The target is a Tox-REase-3 domain-containing protein from Listeria booriae.

Target sequence: MRMESAGGTDSEGISSSPYSGDLVKVPKPDDAADLLAERVSGESRVRFENDPKGREFDVISDEFVAQAKPALNNLGTKVRSQMRATFEAAKRTGKKVYYQFEGEPAQEVIDKLYEYSERFGVEVVIDTTPLK

Starting minibinder sequence: QRRFRQYLSARTMERFLRYIQRNGPSKRFRRLLDRAARKVAAADGDANAEGATFESLTTMEQLDAIEDVFSNSTDPEAVEEQLDEFLASQ

Backbone model:
């Protein structure tokens, strides 16, 4: 992000990214995250130690920042916020984004994922295969 | 509620943002943007979300706030007027 994140004084370039440091396990149970971590060979239910907002990701692997979601019917500000954080984390760590849905989400959700893929310059994989 | 999002491609949204940054929004449109900015900041977990304004957001957050205004506007006339001004300027 050249970022600019624009008006901030942090992050623009340097190692002060919130998407940095060791991954810390989130203690809250999340069976979908655990199953997705098996599918993509990653760490389930994690956050970056340096993120002051404590943003949680279902899975982070060597290749992906990944989320497991129900088949979402629409977009709202919270969904878009999580998408932005996911794509930004992937960009900052040199990874791709992986979204797993339990069934086919609404077209606007798919369209937004591809739009963010273009905006962030980060590849997205969309997987509608149920986890079980 | 009227959805305006479908009228603008991702690239056109970037041009719209630059237009707003250069020319300033109308008074009514600024109110919509600032309300959306507080929603975006709250969704992002910002400690001072209530103090957020459109200007305080990063560029990607600003685009999200515009998306919220276009998708959920309670003042569709203000949105239409702002879009008309932008489109006429292109």
């Amino acid at each position: 992000m050249r970022m600019e994140s624009a008006g901030g004084t942090d992050s623009e370039g340097i190692s002060s990214s919130p998407y940095s440091g060791d991954l810390v396990k989130v203690p809250k149970p999340d069976d979908a995250a655990d199953l997705l971590a098996e599918r993509v060979s990653g760490e389930s239910r994690v956050r970056f130690e340096n993120d002051p907002k404590g943003r949680e990701f279902d899975v982070i692997s060597d290749e992906f920042v990944a989320q497991a979601k129900p088949a979402l019917n629409n977009l709202g500000t919270k969904v878009r916020s999580q998408m932005r954080a996911t794509f930004e984390a992937a960009k900052r760590t040199g990874k791709k984004v992986y979204y797993q849905f339990e069934g086919e989400p609404a077209q606007e959700v798919i369209d937004k994922l591809y739009e963010y893929s273009e905006r962030f310059g980060v590849e997205v994989v969309i997987d509608t295969t149920p986890l079980k | 509620q009227r959805r305006f999002r479908q009228y603008l491609s991702a690239r056109t949204m970037e041009r719209f943002l630059r237009y707003i940054q250069r020319n300033g929004p109308s008074k009514r449109f600024r109110r919509l943007l600032d309300r959306a900015a507080r929603k975006v900041a709250a969704a992002d977990g910002d400690a001072n979300a209530e103090g957020a304004t459109f200007e305080s957001l990063t560029t990607m957050e600003q685009l999200d706030a515009i998306e919220d205004v276009f998708s959920n506007s309670t003042d569709p006339e203000a949105v239409e007027e702002q879009l008309d001004e932008f489109l006429a300027s292109q």

All structures and binding outcomes here were estimated computationally, and none has been measured.

With the mutations D44->P and M60->I, the binder was predicted to bind much less strongly than the starting design. In the binder's second helix, D44 had hydrogen-bonded to target S81 and formed a salt bridge with R84. In its third, M60 had rested against target M1, R119 and F120. Proline removes the charge and strains a helix, and isoleucine has less reach than methionine, so either could have hurt. The variant had no reliable pose to tell them apart.

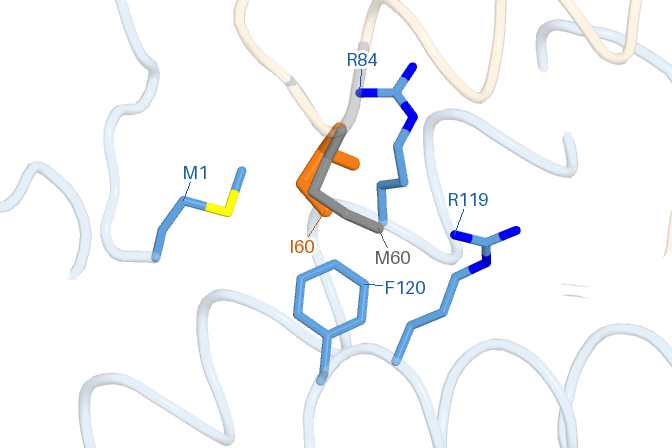
Binder M60->I laid onto the earlier pose by target M1, R84, R119 and F120, with the old side chain gray, the new one orange and target residues blue. These views use one predicted model apiece and draw its polar contacts as dashes; the discussion ignores those that don't recur across predictions.

The predicted outcome of D44->Q with T58->Q was a large loss in binding, and the binder could not be placed with confidence. Its loop residue T58 had only grazed target E4. Glutamine at 44 could still form hydrogen bonds, but it lacked the charge to pair with target R84, which seemed the likelier cost.

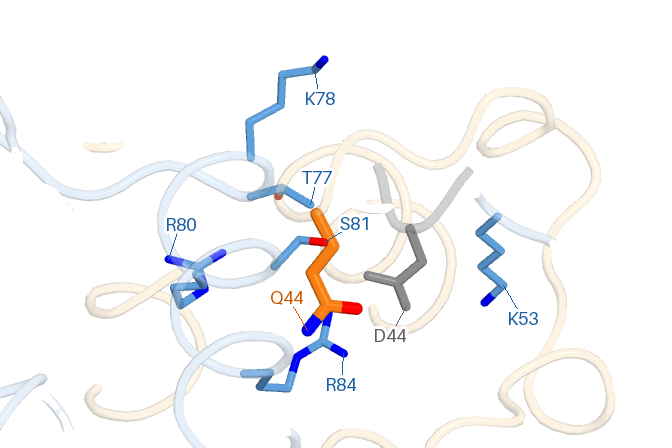
Binder D44->Q laid onto the earlier pose near target K53, S81 and R84.

The R5->Y, K39->N variant was computed to engage the target far less strongly than the running best, still the starting design. Binder loop residue R5 had sat near the like charge of target K112, and K39, in the second helix, had scarcely reached target T77. Neither looked valuable, so these contacts did not explain why the variant lacked a dependable pose.

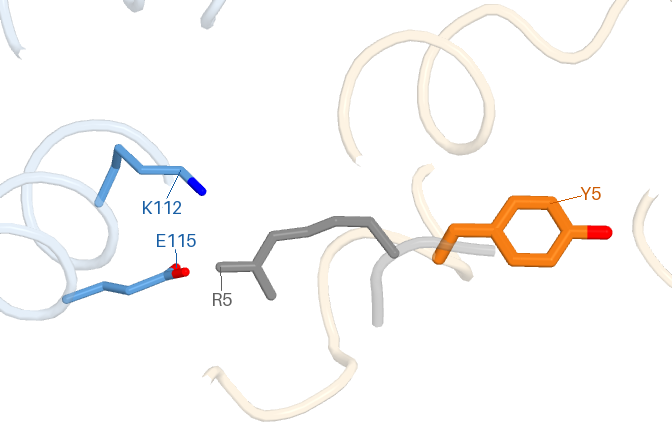
Binder R5->Y laid onto the earlier pose near target K112 and E115.

Given E14->V and T59->F, the binder was expected to bind less strongly. E14, in its first helix, had formed a salt bridge with target R119, which the short, uncharged valine only brushed. Binder position 59 made no consistent target contact with either side chain, so the missing charge pair was the more plausible cause.

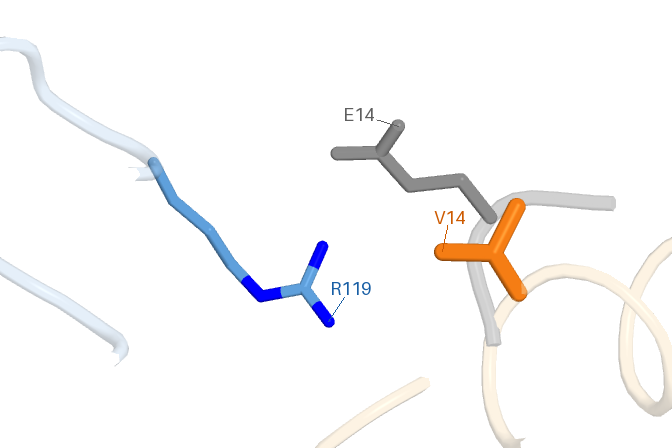
Binder E14->V beside target R119.

The modelled result of A10->V with A43->N was a steep drop in binding, with no trustworthy pose. Both binder alanines had lain against target helices: A10 against E115, with a backbone hydrogen bond to R119, and A43 against T77 and K78, with a backbone hydrogen bond to S81. Such close approaches may leave little room for larger side chains.

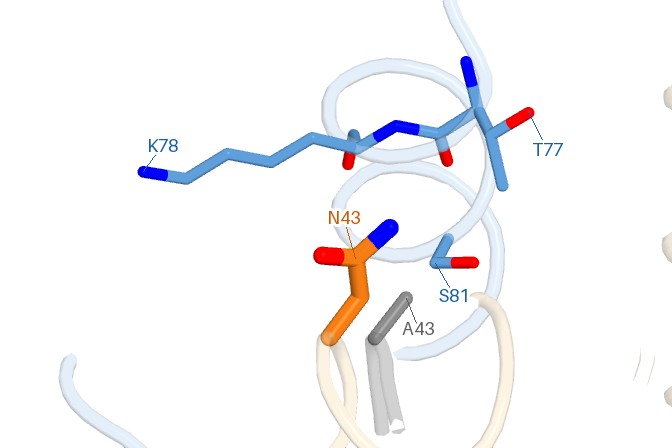
Binder A43->N beside target T77, K78 and S81.

The A43->W, L63->Y variant was predicted to bind far more weakly than the running best, and its placement was uncertain. Tryptophan put a bulky ring system where binder A43 had fitted snugly. Tyrosine added another ring in the third helix, where L63 had only skimmed target R119. Crowding at either site was possible.

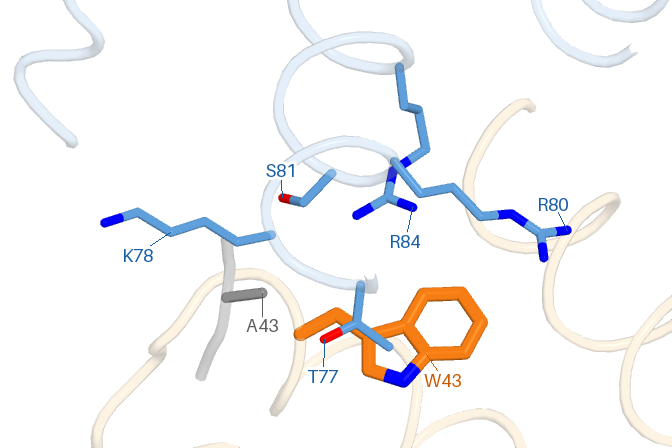
Binder A43->W among target T77, K78, R80, S81 and R84.

Mutated by A43->V and D64->N, the binder was expected to bind much less strongly. D64, in its third helix, had lain against target R80 and R84, forming a salt bridge with R84 and a hydrogen bond with Y116. Asparagine kept the shape but removed the charge beside two arginines, while valine added branching at the close-fitting position 43. No convincing pose emerged, and neither mutation could be singled out.

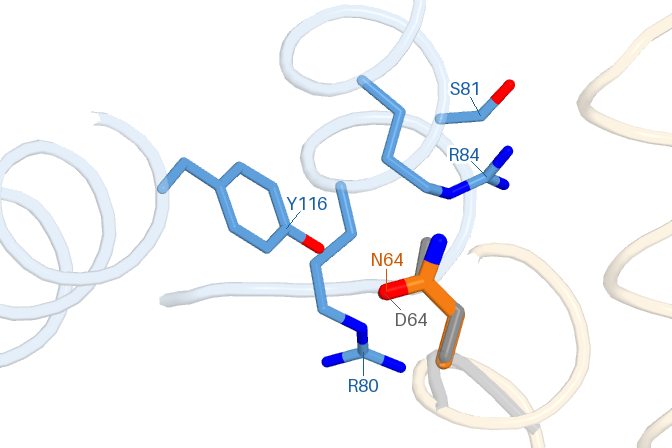
Binder D64->N laid onto the earlier pose near target R80, S81, R84 and Y116.

The computed outcome of L63->E with V79->A was an improvement in binding, and this variant became the running best. Where leucine had hardly touched target R119, binder E63 formed a salt bridge with it, despite the nearby like charge of target E115. Binder E14 lost its own bridge to R119 in this model. Position 79, in the binder's fourth helix, had no regular target contact before or after, which pointed to E63 as the probable source of the gain.

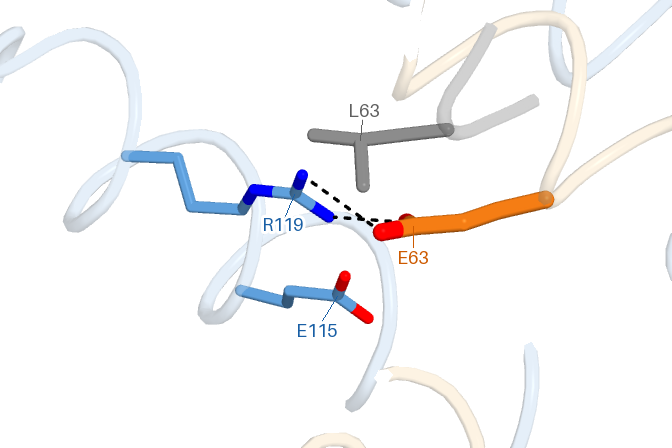
Binder L63->E beside target E115 and R119.

The E63->N, D68->A variant was modelled as engaging the target much less strongly than the running best, and it had no reliable pose. Asparagine could not sustain binder E63's salt bridge to target R119. Binder D68 had only lightly touched target T77 and R80 in the running best, but alanine also removed its negative charge from a positive region.

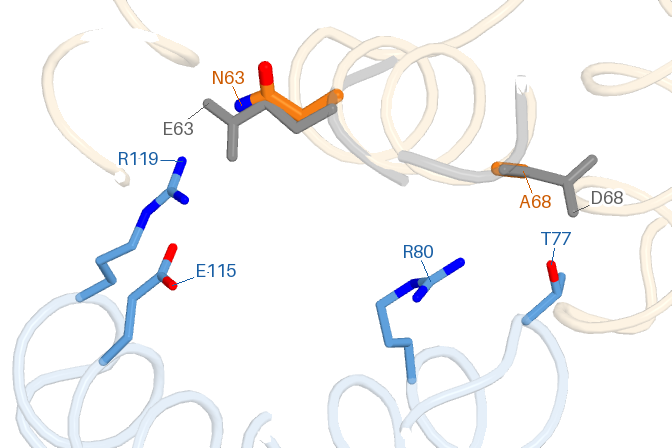
Binder E63->N and D68->A laid onto the earlier pose near target T77, R80, E115 and R119.

With V40->A and E63->M, the binder was predicted to bind far less strongly, again without a dependable pose. V40, in its second helix, had packed against target T77, and alanine offered less surface for that contact. Methionine had roughly glutamate's reach but no charge for target R119, suggesting that length alone was not enough at 63.

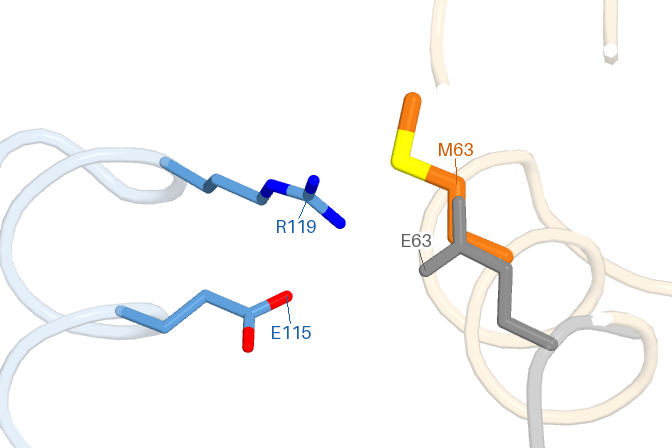
Binder E63->M beside target E115 and R119.

The expected effect of G45->R with S71->Q was stronger binding, and both were carried into the new running best. Binder G45, in the loop after the second helix, had merely grazed target K53. Arginine lay along K53 and hydrogen-bonded to the backbone of K53 and G54 in a target loop. Backbone carbonyls suit arginine's hydrogen-bond donors, which may explain its fit beside a lysine. Binder Q71 made faint contact with target L75 and E108, where serine had made no lasting contact.

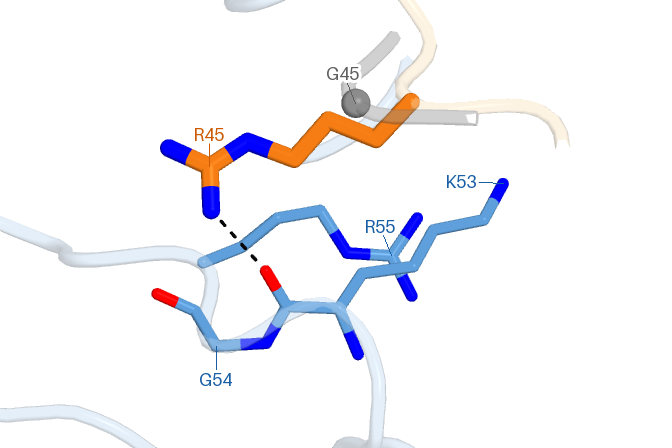
Binder G45->R beside target K53, G54 and R55.

The A43->Q, D44->Q variant was computed to bind far more weakly than the running best and could not be positioned confidently. Binder A43 had packed against target T77, both residues had hydrogen-bonded to S81, and D44 had also made a backbone hydrogen bond with K53 and a salt bridge with R84. Adding bulk and removing charge probably disturbed this tight cluster.

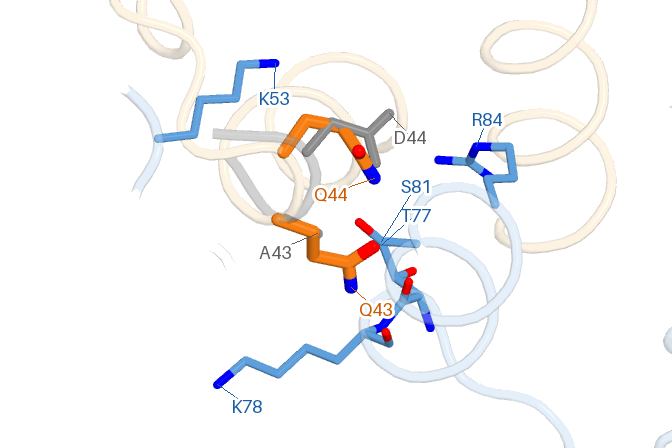
Binder A43->Q and D44->Q laid onto the earlier pose near target K53, T77, K78, S81 and R84.

Carrying M13->R and E80->Q, the binder was predicted to bind more strongly, and this variant became the running best. M13, in its first helix, had made no persistent target contact. Arginine formed a salt bridge with target E115, which apparently outweighed the nearby positive charge of K112. Binder position 80 had no steady contact in either form, though an indirect effect remained possible.

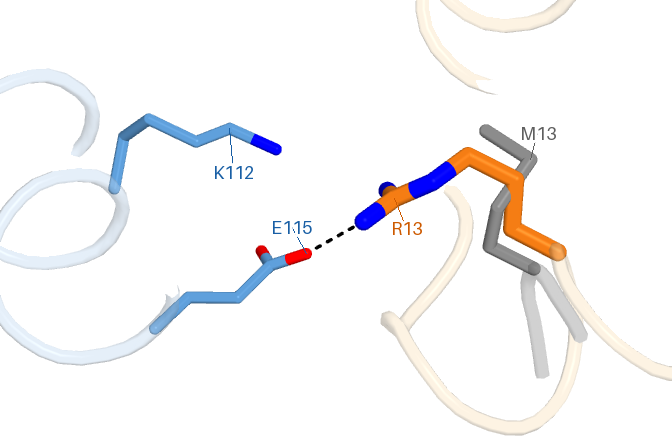
Binder M13->R beside target K112 and E115.

The modelled outcome of R5->Y with A43->G was a large loss in binding. In the running best, binder R5 had formed a salt bridge with target E108, whereas tyrosine found no stable partner. Glycine gave up A43's packing against target K78 and its backbone hydrogen bond to S81, leaving only a slight touch on S81. Binder R13 also lost its like-charge contact with target K112, evidently too little to compensate. Shrinking position 43 thus seemed no more helpful than enlarging it.

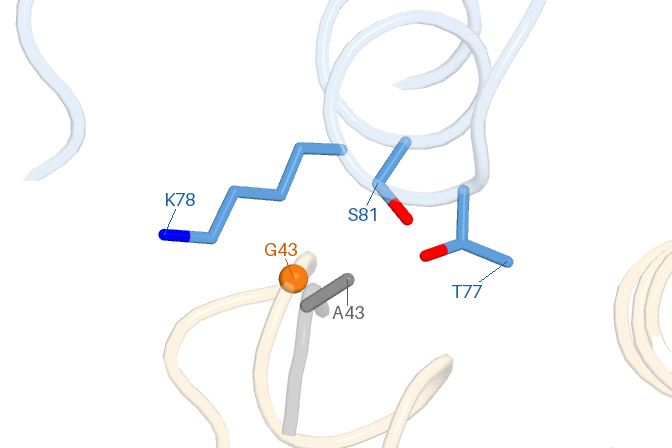
Binder A43->G beside target T77, K78 and S81.

The R45->S, E63->L variant was predicted to engage the target much less strongly than the running best. Serine still packed against target K53 but lost the hydrogen bonds to the K53 and G54 backbone, and leucine traded the R119 salt bridge for a glancing contact. Binder M60 also lost its packing on target R84, and Q71 its hydrogen bond to R80. A salt bridge gained between binder D68 and target R80 did not make up the difference.

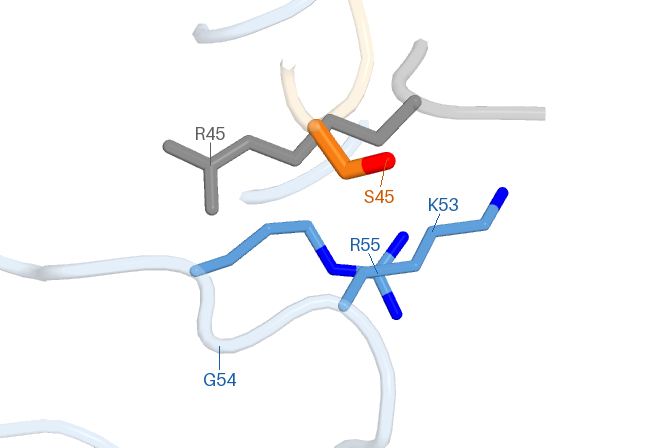
Binder R45->S beside target K53, G54 and R55.

Altered by E63->N and D68->N, the binder was expected to bind far less strongly. N63 lay against target R119 without a salt bridge, and N68 only brushed T77 and R80, where D68 had packed against T77. Binder V40 and M60 lost their packing on target T77 and R84, respectively, and binder R13 came near the like charge of R119. Since both mutations roughly preserved size, the two lost charges were the likely cause.

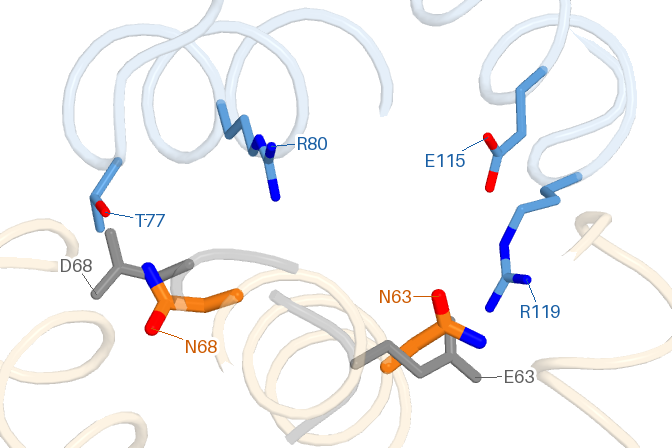
Binder E63->N and D68->N near target T77, R80, E115 and R119.

The best design overall combined M13->R, G45->R, L63->E, S71->Q, V79->A and E80->Q. It had a confidently modelled interface and was predicted to bind far more strongly than the starting design.

Final sequence: QRRFRQYLSARTRERFLRYIQRNGPSKRFRRLLDRAARKVAAADRDANAEGATFESLTTMEQEDAIEDVFQNSTDPEAAQEQLDEFLASQ

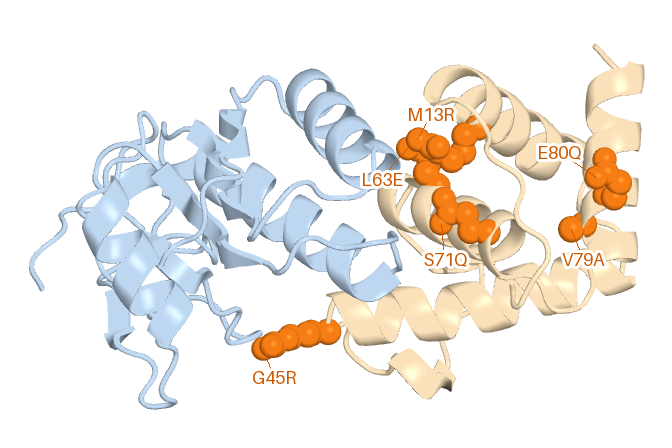
The whole final complex, with the target pale blue, the binder pale orange and the side chains that differ from the start as orange spheres.

The predictions favored a binder that met the target's basic residues with acidic ones. In the final model, binder D44 paired with target R84, D64 with R80 and R84, D46 with K53, E67 with K112, and both E14 and E63 with R119. Arginine suited binder positions 5 and 13, opposite target E108 and E115, and position 45, where it reached the target loop's backbone. Binder Q71 added a hydrogen bond to target R80.

Close packing supported these polar contacts. The models favored alanine at binder positions 10 and 43, valine at 40 and aspartate at 68 against target T77, and a long, flexible methionine at 60 against target R84, Y116, R119 and F120. They argued against neutralizing the acids at 14, 44, 63, 64 and 68, and against making position 43 either larger or smaller. Because the mutations always came in pairs, the preference at any single position remains an inference, best supported at 43, 44 and 63, where several variants agreed.